# Reading a greasy groove with two histidines: a minibinder against a PTS IIA subunit

The most distinctive feature of this target site is a pair of neighbouring histidines, set in a helical surface that is otherwise mostly greasy. The target is the IIA subunit of a PTS system from Bacillota, part of the machinery bacteria use to import and phosphorylate sugars. The binder is a 73-residue minibinder.

Target sequence: MTDRSKMSLEEISFQIILYAGNARSFSMEGIALAREKKFEEARKKIEDAESAFVEAHHFQTELLQTEANGEPITPSVLLVHAQDHLMTSMTVKELAAEIIFLHESK

Starting design: SESPEERALRKKILRQMLELNNYLLRELNAEAAELAATSDGGDPDDIAEGARIERRKREVEEAIRLIKRLLKQ

Structure prediction before any mutation:
């Protein structure tokens, strides 16, 4: 038997934005480090970005589970914004990894 | 109740989530294949990594299943 408070849609959306933002920041730090030829540190930042992205995705899955178990969640500007952050953070992370690879291959 | 406009927006958001999760699954499958091709099978770090990849794949597959169910509503 489990008795745990459920996060609201707004709270989940803020967590997605937070972790997706962290993933984007770590990705950009990785690029900056690669420009300085600090490739091991750059790869560590991409690992940090991946971890932050995974956390953001876990919150998206929580959102999906909440809606599947109850009334459909009414879309909001905040939810759309959170989804945009998640999608863009994934793209930035992937491109940052490629940019780091290109710098190291020189 | 949900207006037609709200329903359309919700469906659009769900389709974007599906696109993301399909991409993630493809990337995890590629990661698993690369690990299998480079692992000697006994290294504890490789075993742990394989377990991590498989756990992530199941999470993404569950998300895909939920999204597809919600899109039918």
């Amino acid at each position: 038997m489990t008795d745990r408070s459920k996060m609201s849609l707004e709270e989940i959306s803020f967590q997605i934005i937070l972790y997706a933002g962290n993933a984007r920041s770590f990705s950009m730090e990785g690029i900056a480090l690669a420009r300085e030829k600090k490739f091991e540190e750059a790869r560590k930042k991409i690992e940090d970005a991946e971890s932050a992205f995974v956390e953001a995705h876990h919150f998206q899955t929580e959102l999906l589970q909440t809606e599947a178990n109850g009334e459909p969640i009414t879309p909001s500007v905040l939810l759309v914004h959170a989804q945009d952050h998640l999608m863009t953070s994934m793209t930035v992370k992937e491109l940052a990894a490629e940019i780091i690879f290109l710098h190291e291959s020189k | 109740s949900e207006s037609p406009e709200e329903r359309a927006l919700r469906k659009k958001i769900l389709r974007q989530m599906l696109e993301l999760n399909n991409y993630l699954l493809r990337e995890l499958n590629a990661e698993a294949a690369e690990l299998a091709a480079t692992s000697d099978g006994g290294d504890p770090d490789d075993i742990a990594e394989g377990a991590r990849i498989e756990r992530r794949k199941r999470e993404v597959e569950e998300a895909i299943r939920l999204i597809k169910r919600l899109l039918k509503q």

The histidines are H57 and H58 of the target. Around them lie F53, V54, L64, L86, M87 and M90, with I73 and P75 on a nearby loop and the acids E67 and E94 towards the edges. The binder lays two helices over this surface. In helix 1, L20 and L24 face the greasy residues while N21 hydrogen-bonds to H57 and Q60. In helix 2, R56 and E59 sit by the histidines, and L66, I67 and L70 cover L64.

Nothing here was measured: the structures are computed, and every verdict on binding is a prediction drawn from scoring a modelled interface. Each candidate is compared with the running best, and its changes are kept only if it comes out ahead.

## R56L + E61K

Q: Both residues are in the binder's helix 2. What happens when R56 becomes leucine and E61 becomes lysine?

A: The pair is expected to reduce affinity, so the starting design stays. R56 rests against V54 and hydrogen-bonds to H57; L56 keeps only the contact with V54. Position 61 has no steady contact with the target before or after. The lost polar link to H57 may matter, but the two changes came together and the blame can't be divided.

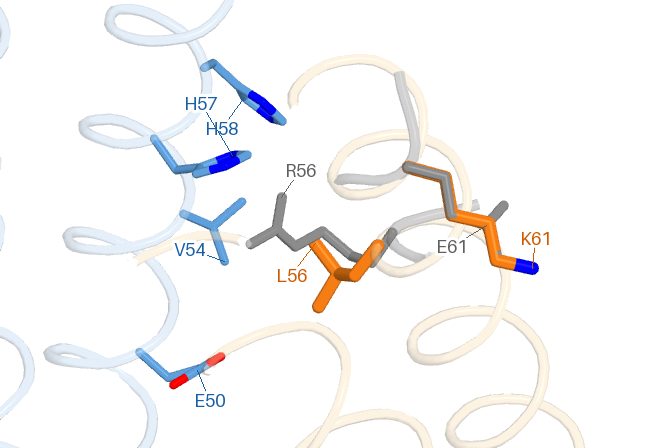
R56L in close-up, with the old side chain in gray, the new one in orange and the target's E50, V54, H57 and H58 in blue. Throughout, dashed lines are the polar contacts of just the one model drawn; the text counts only contacts that most of the models share.

## L66Y

Q: L66 sits further along helix 2. Does a tyrosine serve better there?

A: No, L66Y is expected to reduce affinity, and leucine is kept. L66 packs against L64 and Q65 of the target, and Y66 touches both and adds A68. More contact does not help here, perhaps because the ring is bulkier and brings a polar hydroxyl to a greasy patch.

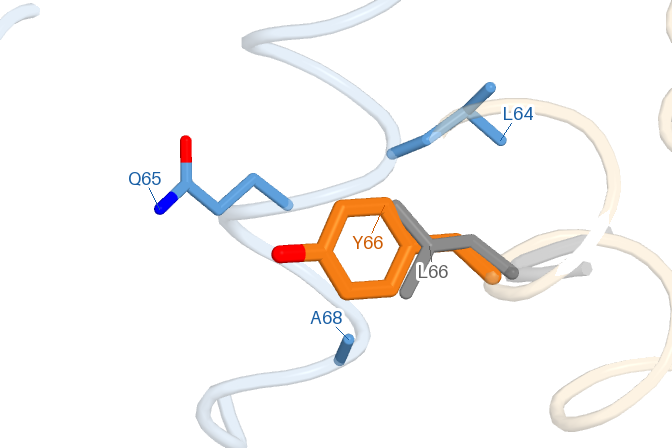
L66Y beside the target's L64, Q65 and A68.

## L24I + E59L

Q: L24 is in the middle of helix 1 and E59 is in helix 2. How does the binder fare with isoleucine at 24 and leucine at 59?

A: This candidate is expected to reduce affinity, and neither change is carried forward. I24 still packs on F53 and H57, just as L24 does. E59, however, hydrogen-bonds to H58 and lies against it, while L59 has no steady contact with the target. Losing a polar partner for H58 is a plausible cause, though the pair was never split.

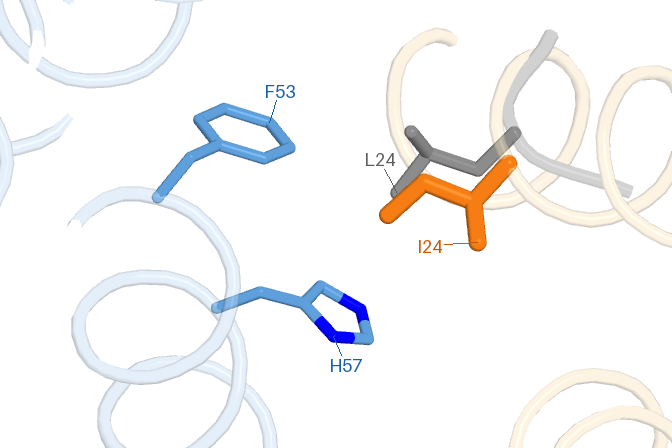
L24I beside the target's F53 and H57.

## R10Q

Q: R10 is near the start of helix 1. Can an uncharged glutamine take its place?

A: R10Q is expected to reduce affinity, so arginine remains. On paper the contacts improve: R10 only grazes E67, I73 and P75, whereas Q10 hydrogen-bonds to E67 and to the backbone of I73. One possible reason for the poorer result is charge, since glutamine gives up a positive group close to the acidic E67.

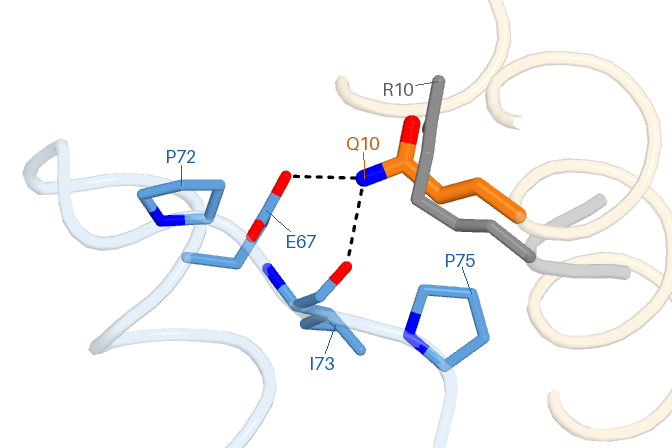
R10Q beside the target's E67, P72, I73 and P75.

## I67W

Q: I67 neighbours L66 in helix 2. Is there room for tryptophan?

A: Apparently not: I67W is expected to reduce affinity sharply, and the running best is unchanged. I67 packs on the target's L64. With W67 the model no longer settles on a dependable arrangement, so its contacts can't be read. The likeliest reason is size, as tryptophan is far larger than isoleucine.

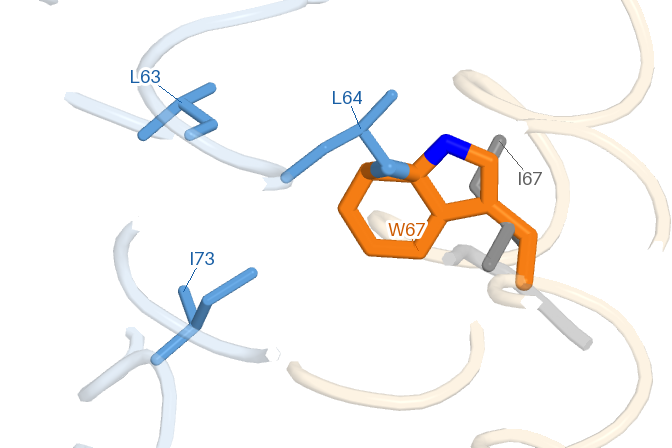
I67W beside the target's L63, L64 and I73.

## Q16D + R56E

Q: Q16 lies in helix 1, and R56 is the helix 2 position already seen as leucine. What do two acids do here?

A: Together they are expected to reduce affinity, and both are dropped. Q16 brushes Q83, and D16 merely brushes M87 instead. At 56, the arginine's packing on V54 and hydrogen bond to H57 give way to a glutamate that hardly meets V54. Reversing the charge at 56 may be the costlier step, but this candidate can't prove it.

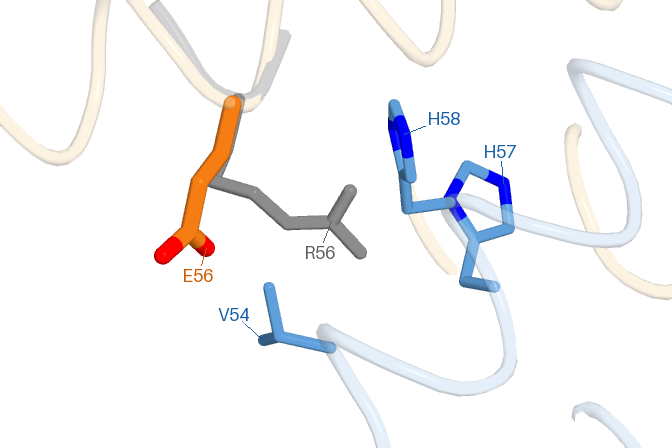
R56E beside the target's V54, H57 and H58.

## E59Y

Q: E59 returns, this time without a companion change. Would tyrosine suit the spot?

A: E59Y is expected to reduce affinity, so glutamate stays. Y59 still packs on H58 but loses the hydrogen bond that E59 makes to it. Nearby, the binder's R56 leaves H57 and forms a salt bridge with the target's E50. An acid may simply pair better with H58 than an aromatic ring does.

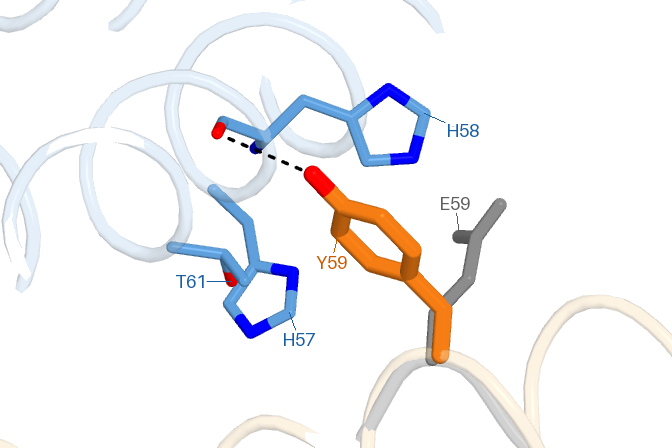
E59Y beside the target's H57, H58 and T61.

## L24H

Q: What if L24, in helix 1, becomes histidine?

A: L24H is expected to reduce affinity by a wide margin, and leucine is retained. L24 packs on F53 and H57, while the version with H24 yields no arrangement the model can trust. A polar ring is probably a poor substitute for a greasy side chain against F53.

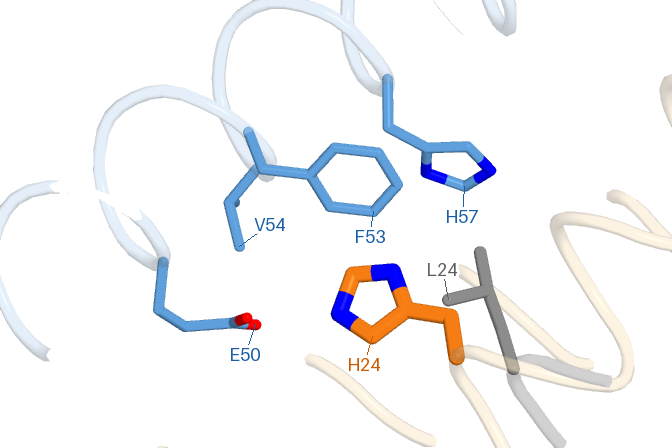
L24H beside the target's E50, F53, V54 and H57.

## I67V

Q: Position 67 in helix 2 again, but now with a slightly smaller side chain. Does valine do the job?

A: I67V is expected to leave affinity about where it was, and with no gain to bank, isoleucine stays. V67 packs on L64 as I67 does, and the binder's M17 picks up a contact with Q83. The two side chains are close in size and equally greasy, which fits the near tie.

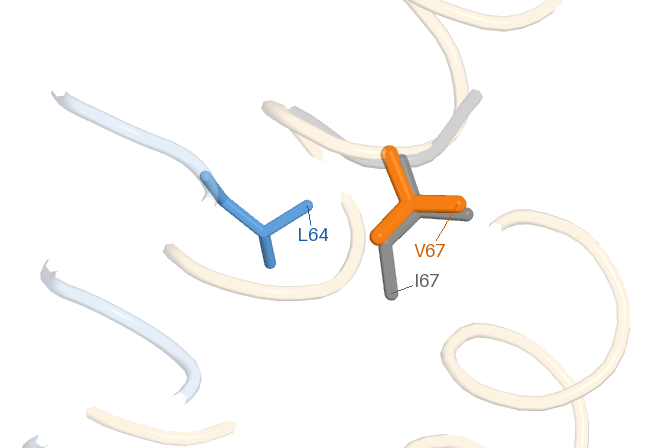
I67V beside the target's L64.

## L20F

Q: L20 is in helix 1, one turn before L24. What does phenylalanine do in its place?

A: L20F is expected to enhance affinity, and F20 joins the running best. L20 packs on L86, M87 and M90; F20 holds all three and also reaches F53. A larger aromatic side chain probably fills this greasy pocket more fully. Elsewhere M17 gains Q83, while L70 lets go of A68.

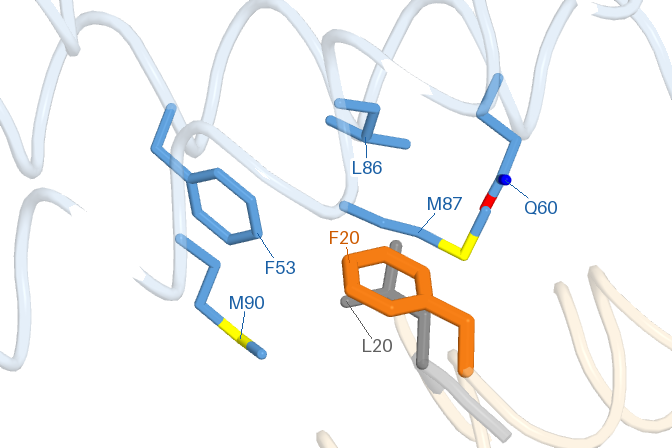
L20F beside the target's F53, Q60, L86, M87 and M90.

## L66I

Q: With F20 in place, can L66 in helix 2 become isoleucine, its equal in size and greasiness?

A: L66I is expected to reduce affinity, so L66 stays. I66 packs on L64 and Q65, exactly the residues L66 touches. The contacts therefore don't explain the result, beyond hinting that this position is sensitive to side-chain shape.

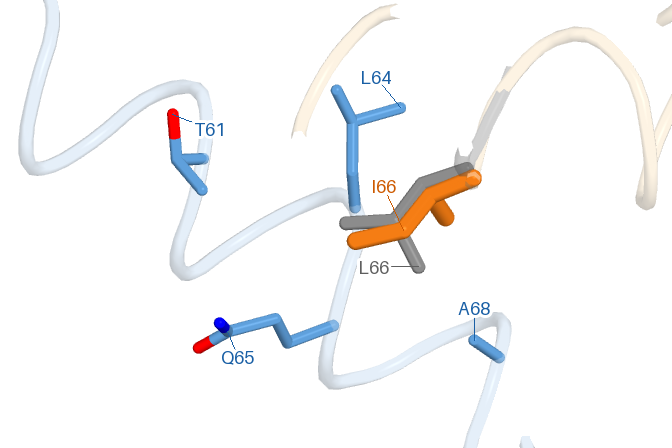
L66I beside the target's T61, L64, Q65 and A68.

## F20R

Q: How does the newly placed F20 compare with a long, charged arginine?

A: F20R is expected to reduce affinity severely, and phenylalanine holds its place. F20 packs on F53, L86, M87 and M90. With R20 the model finds no reliable placement, so there are no contacts to compare. A positive charge facing such greasy residues is the probable problem.

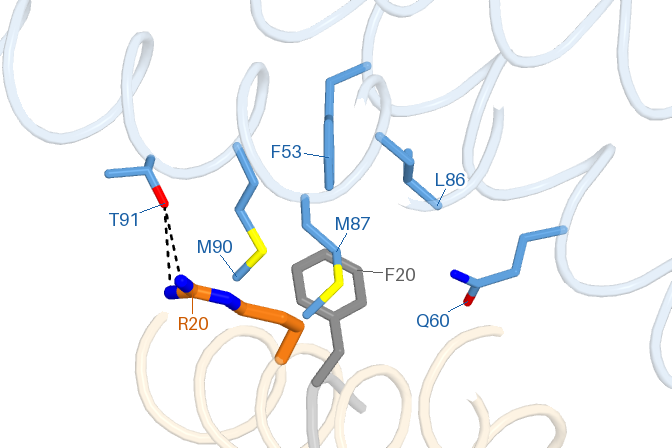
F20R beside the target's F53, Q60, L86, M87, M90 and T91.

## F20W + E62N

Q: If an aromatic ring can sit at 20 in helix 1, would a larger one do more, with E62 in helix 2 becoming asparagine as well?

A: This candidate is expected to reduce affinity, and F20 and E62 both remain. W20 keeps every contact of F20 and adds H57. E62 only skims Q65, and N62 only skims T61. The binder's I13 also loses its packing on V80. Tryptophan may be too big here, but E62N clouds the verdict.

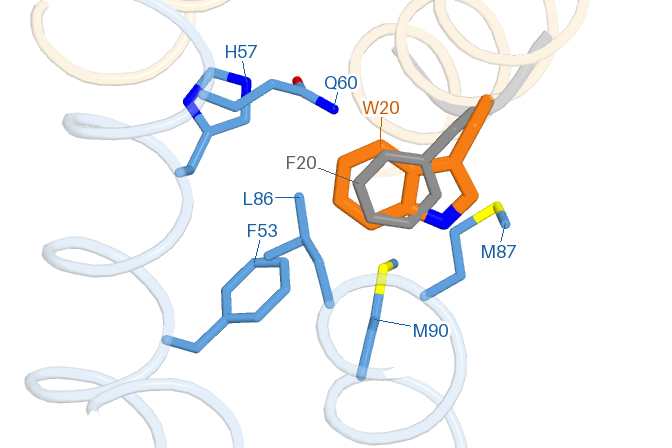
F20W beside the target's F53, H57, Q60, L86, M87 and M90.

## R56L

Q: Leucine at 56 in helix 2 was first seen alongside E61K. What does it do alone?

A: By itself, R56L is expected to reduce affinity greatly, so arginine stays. In the running best R56 packs on V54. L56 comes near E50, F53, V54 and H57 but presses firmly on none of them, and I13 loses V80. Giving up the positive charge, with the acidic E50 close by, is a reasonable suspect.

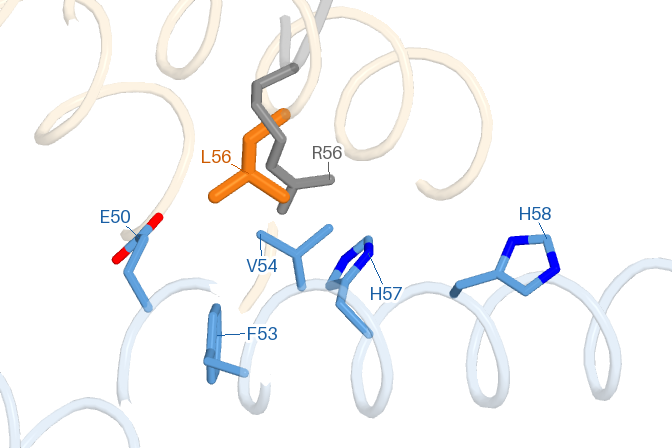
R56L, as a single change, beside the target's E50, F53, V54, H57 and H58.

## R69F

Q: R69 is near the end of helix 2. Is phenylalanine an upgrade?

A: R69F is expected to enhance affinity, and F69 is carried forward. R69 scarcely meets A68, whereas F69 packs on it. The neighbouring L70 also gains packing on L64 and A68. A greasy ring probably suits the small, nonpolar A68 better than a charged chain.

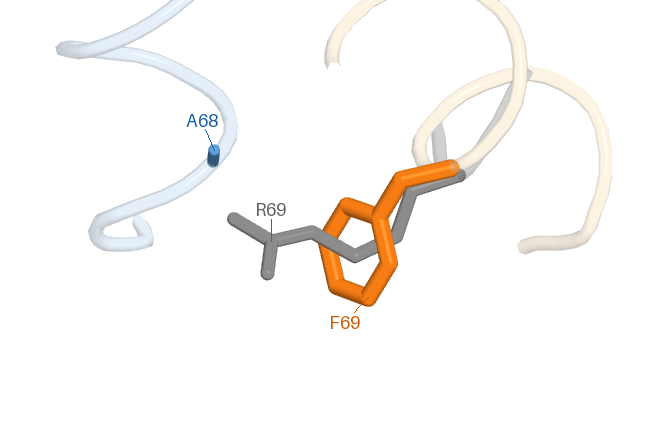
R69F beside the target's A68.

## E27R + E31K

Q: E27 and E31 are one turn apart in helix 1. What follows when both acids become basic?

A: The pair is expected to enhance affinity, and both changes enter the running best. E27 sits close to the target's E94, an acid facing an acid. R27 instead forms a salt bridge with E94 and packs on M90. Position 31 has no steady contact either way, so the contacts point to R27, but no candidate separates the two.

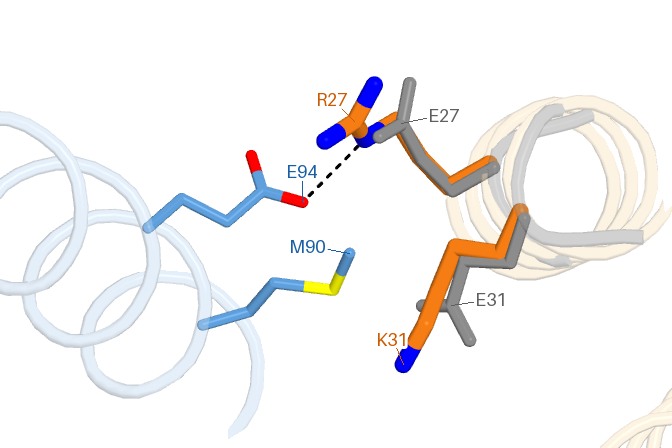
E27R and E31K, with the target's M90 and E94.

## The design that emerges

The overall best is this last running best, which carries L20F, R69F, E27R and E31K. Compared with the starting design, it is expected to enhance affinity by a large margin, and its modelled interface is a confident one.

Final design: SESPEERALRKKILRQMLEFNNYLLRRLNAKAAELAATSDGGDPDDIAEGARIERRKREVEEAIRLIKFLLKQ

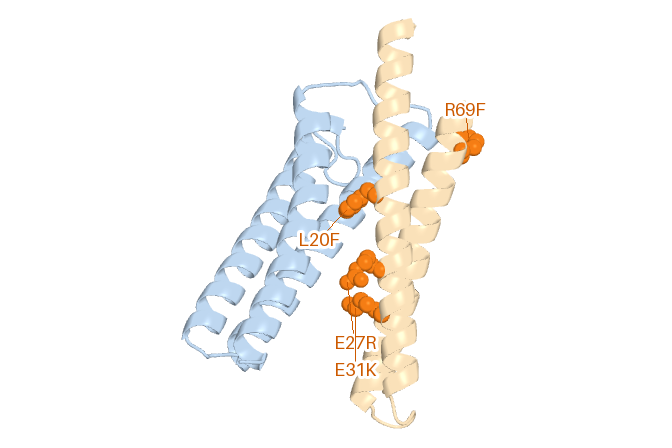
The whole final complex, with the target in pale blue, the binder in pale orange and the side chains that differ from the start as orange spheres.

## What this target wants from a binder

The predictions favor a greasy core with well-placed charges around it. At position 20, facing F53, L86, M87 and M90, they favor phenylalanine over leucine and strongly disfavor arginine; tryptophan fell short only in company with E62N. At 24, against F53 and H57, leucine is the safe choice and histidine a poor one, while isoleucine was tried only alongside E59L.

By the histidines, polar side chains earn their place. Arginine is favored at 56, where leucine alone fares very badly and glutamate, paired with Q16D, also loses. Glutamate is favored at 59, hydrogen-bonded to H58. N21, which links to H57 and Q60, was never varied, so its importance is only suggested by its contacts.

Over L64, leucine is favored at 66 above both tyrosine and isoleucine. Position 67 accepts isoleucine or valine but not tryptophan. Phenylalanine is favored at 69, beside A68.

At the edges, charge should complement the target's acids. Arginine is favored over glutamine at 10, where it forms a salt bridge with E67 in the final model, and basic residues are favored at 27 and 31 as a pair, with R27 meeting E94. What to avoid, then, is an acid facing E94, a polar or charged group in the greasy pocket, and bulk where the fit over L64 is tight. Extra contacts alone are no guarantee: several candidates gained them and were still predicted to bind less well.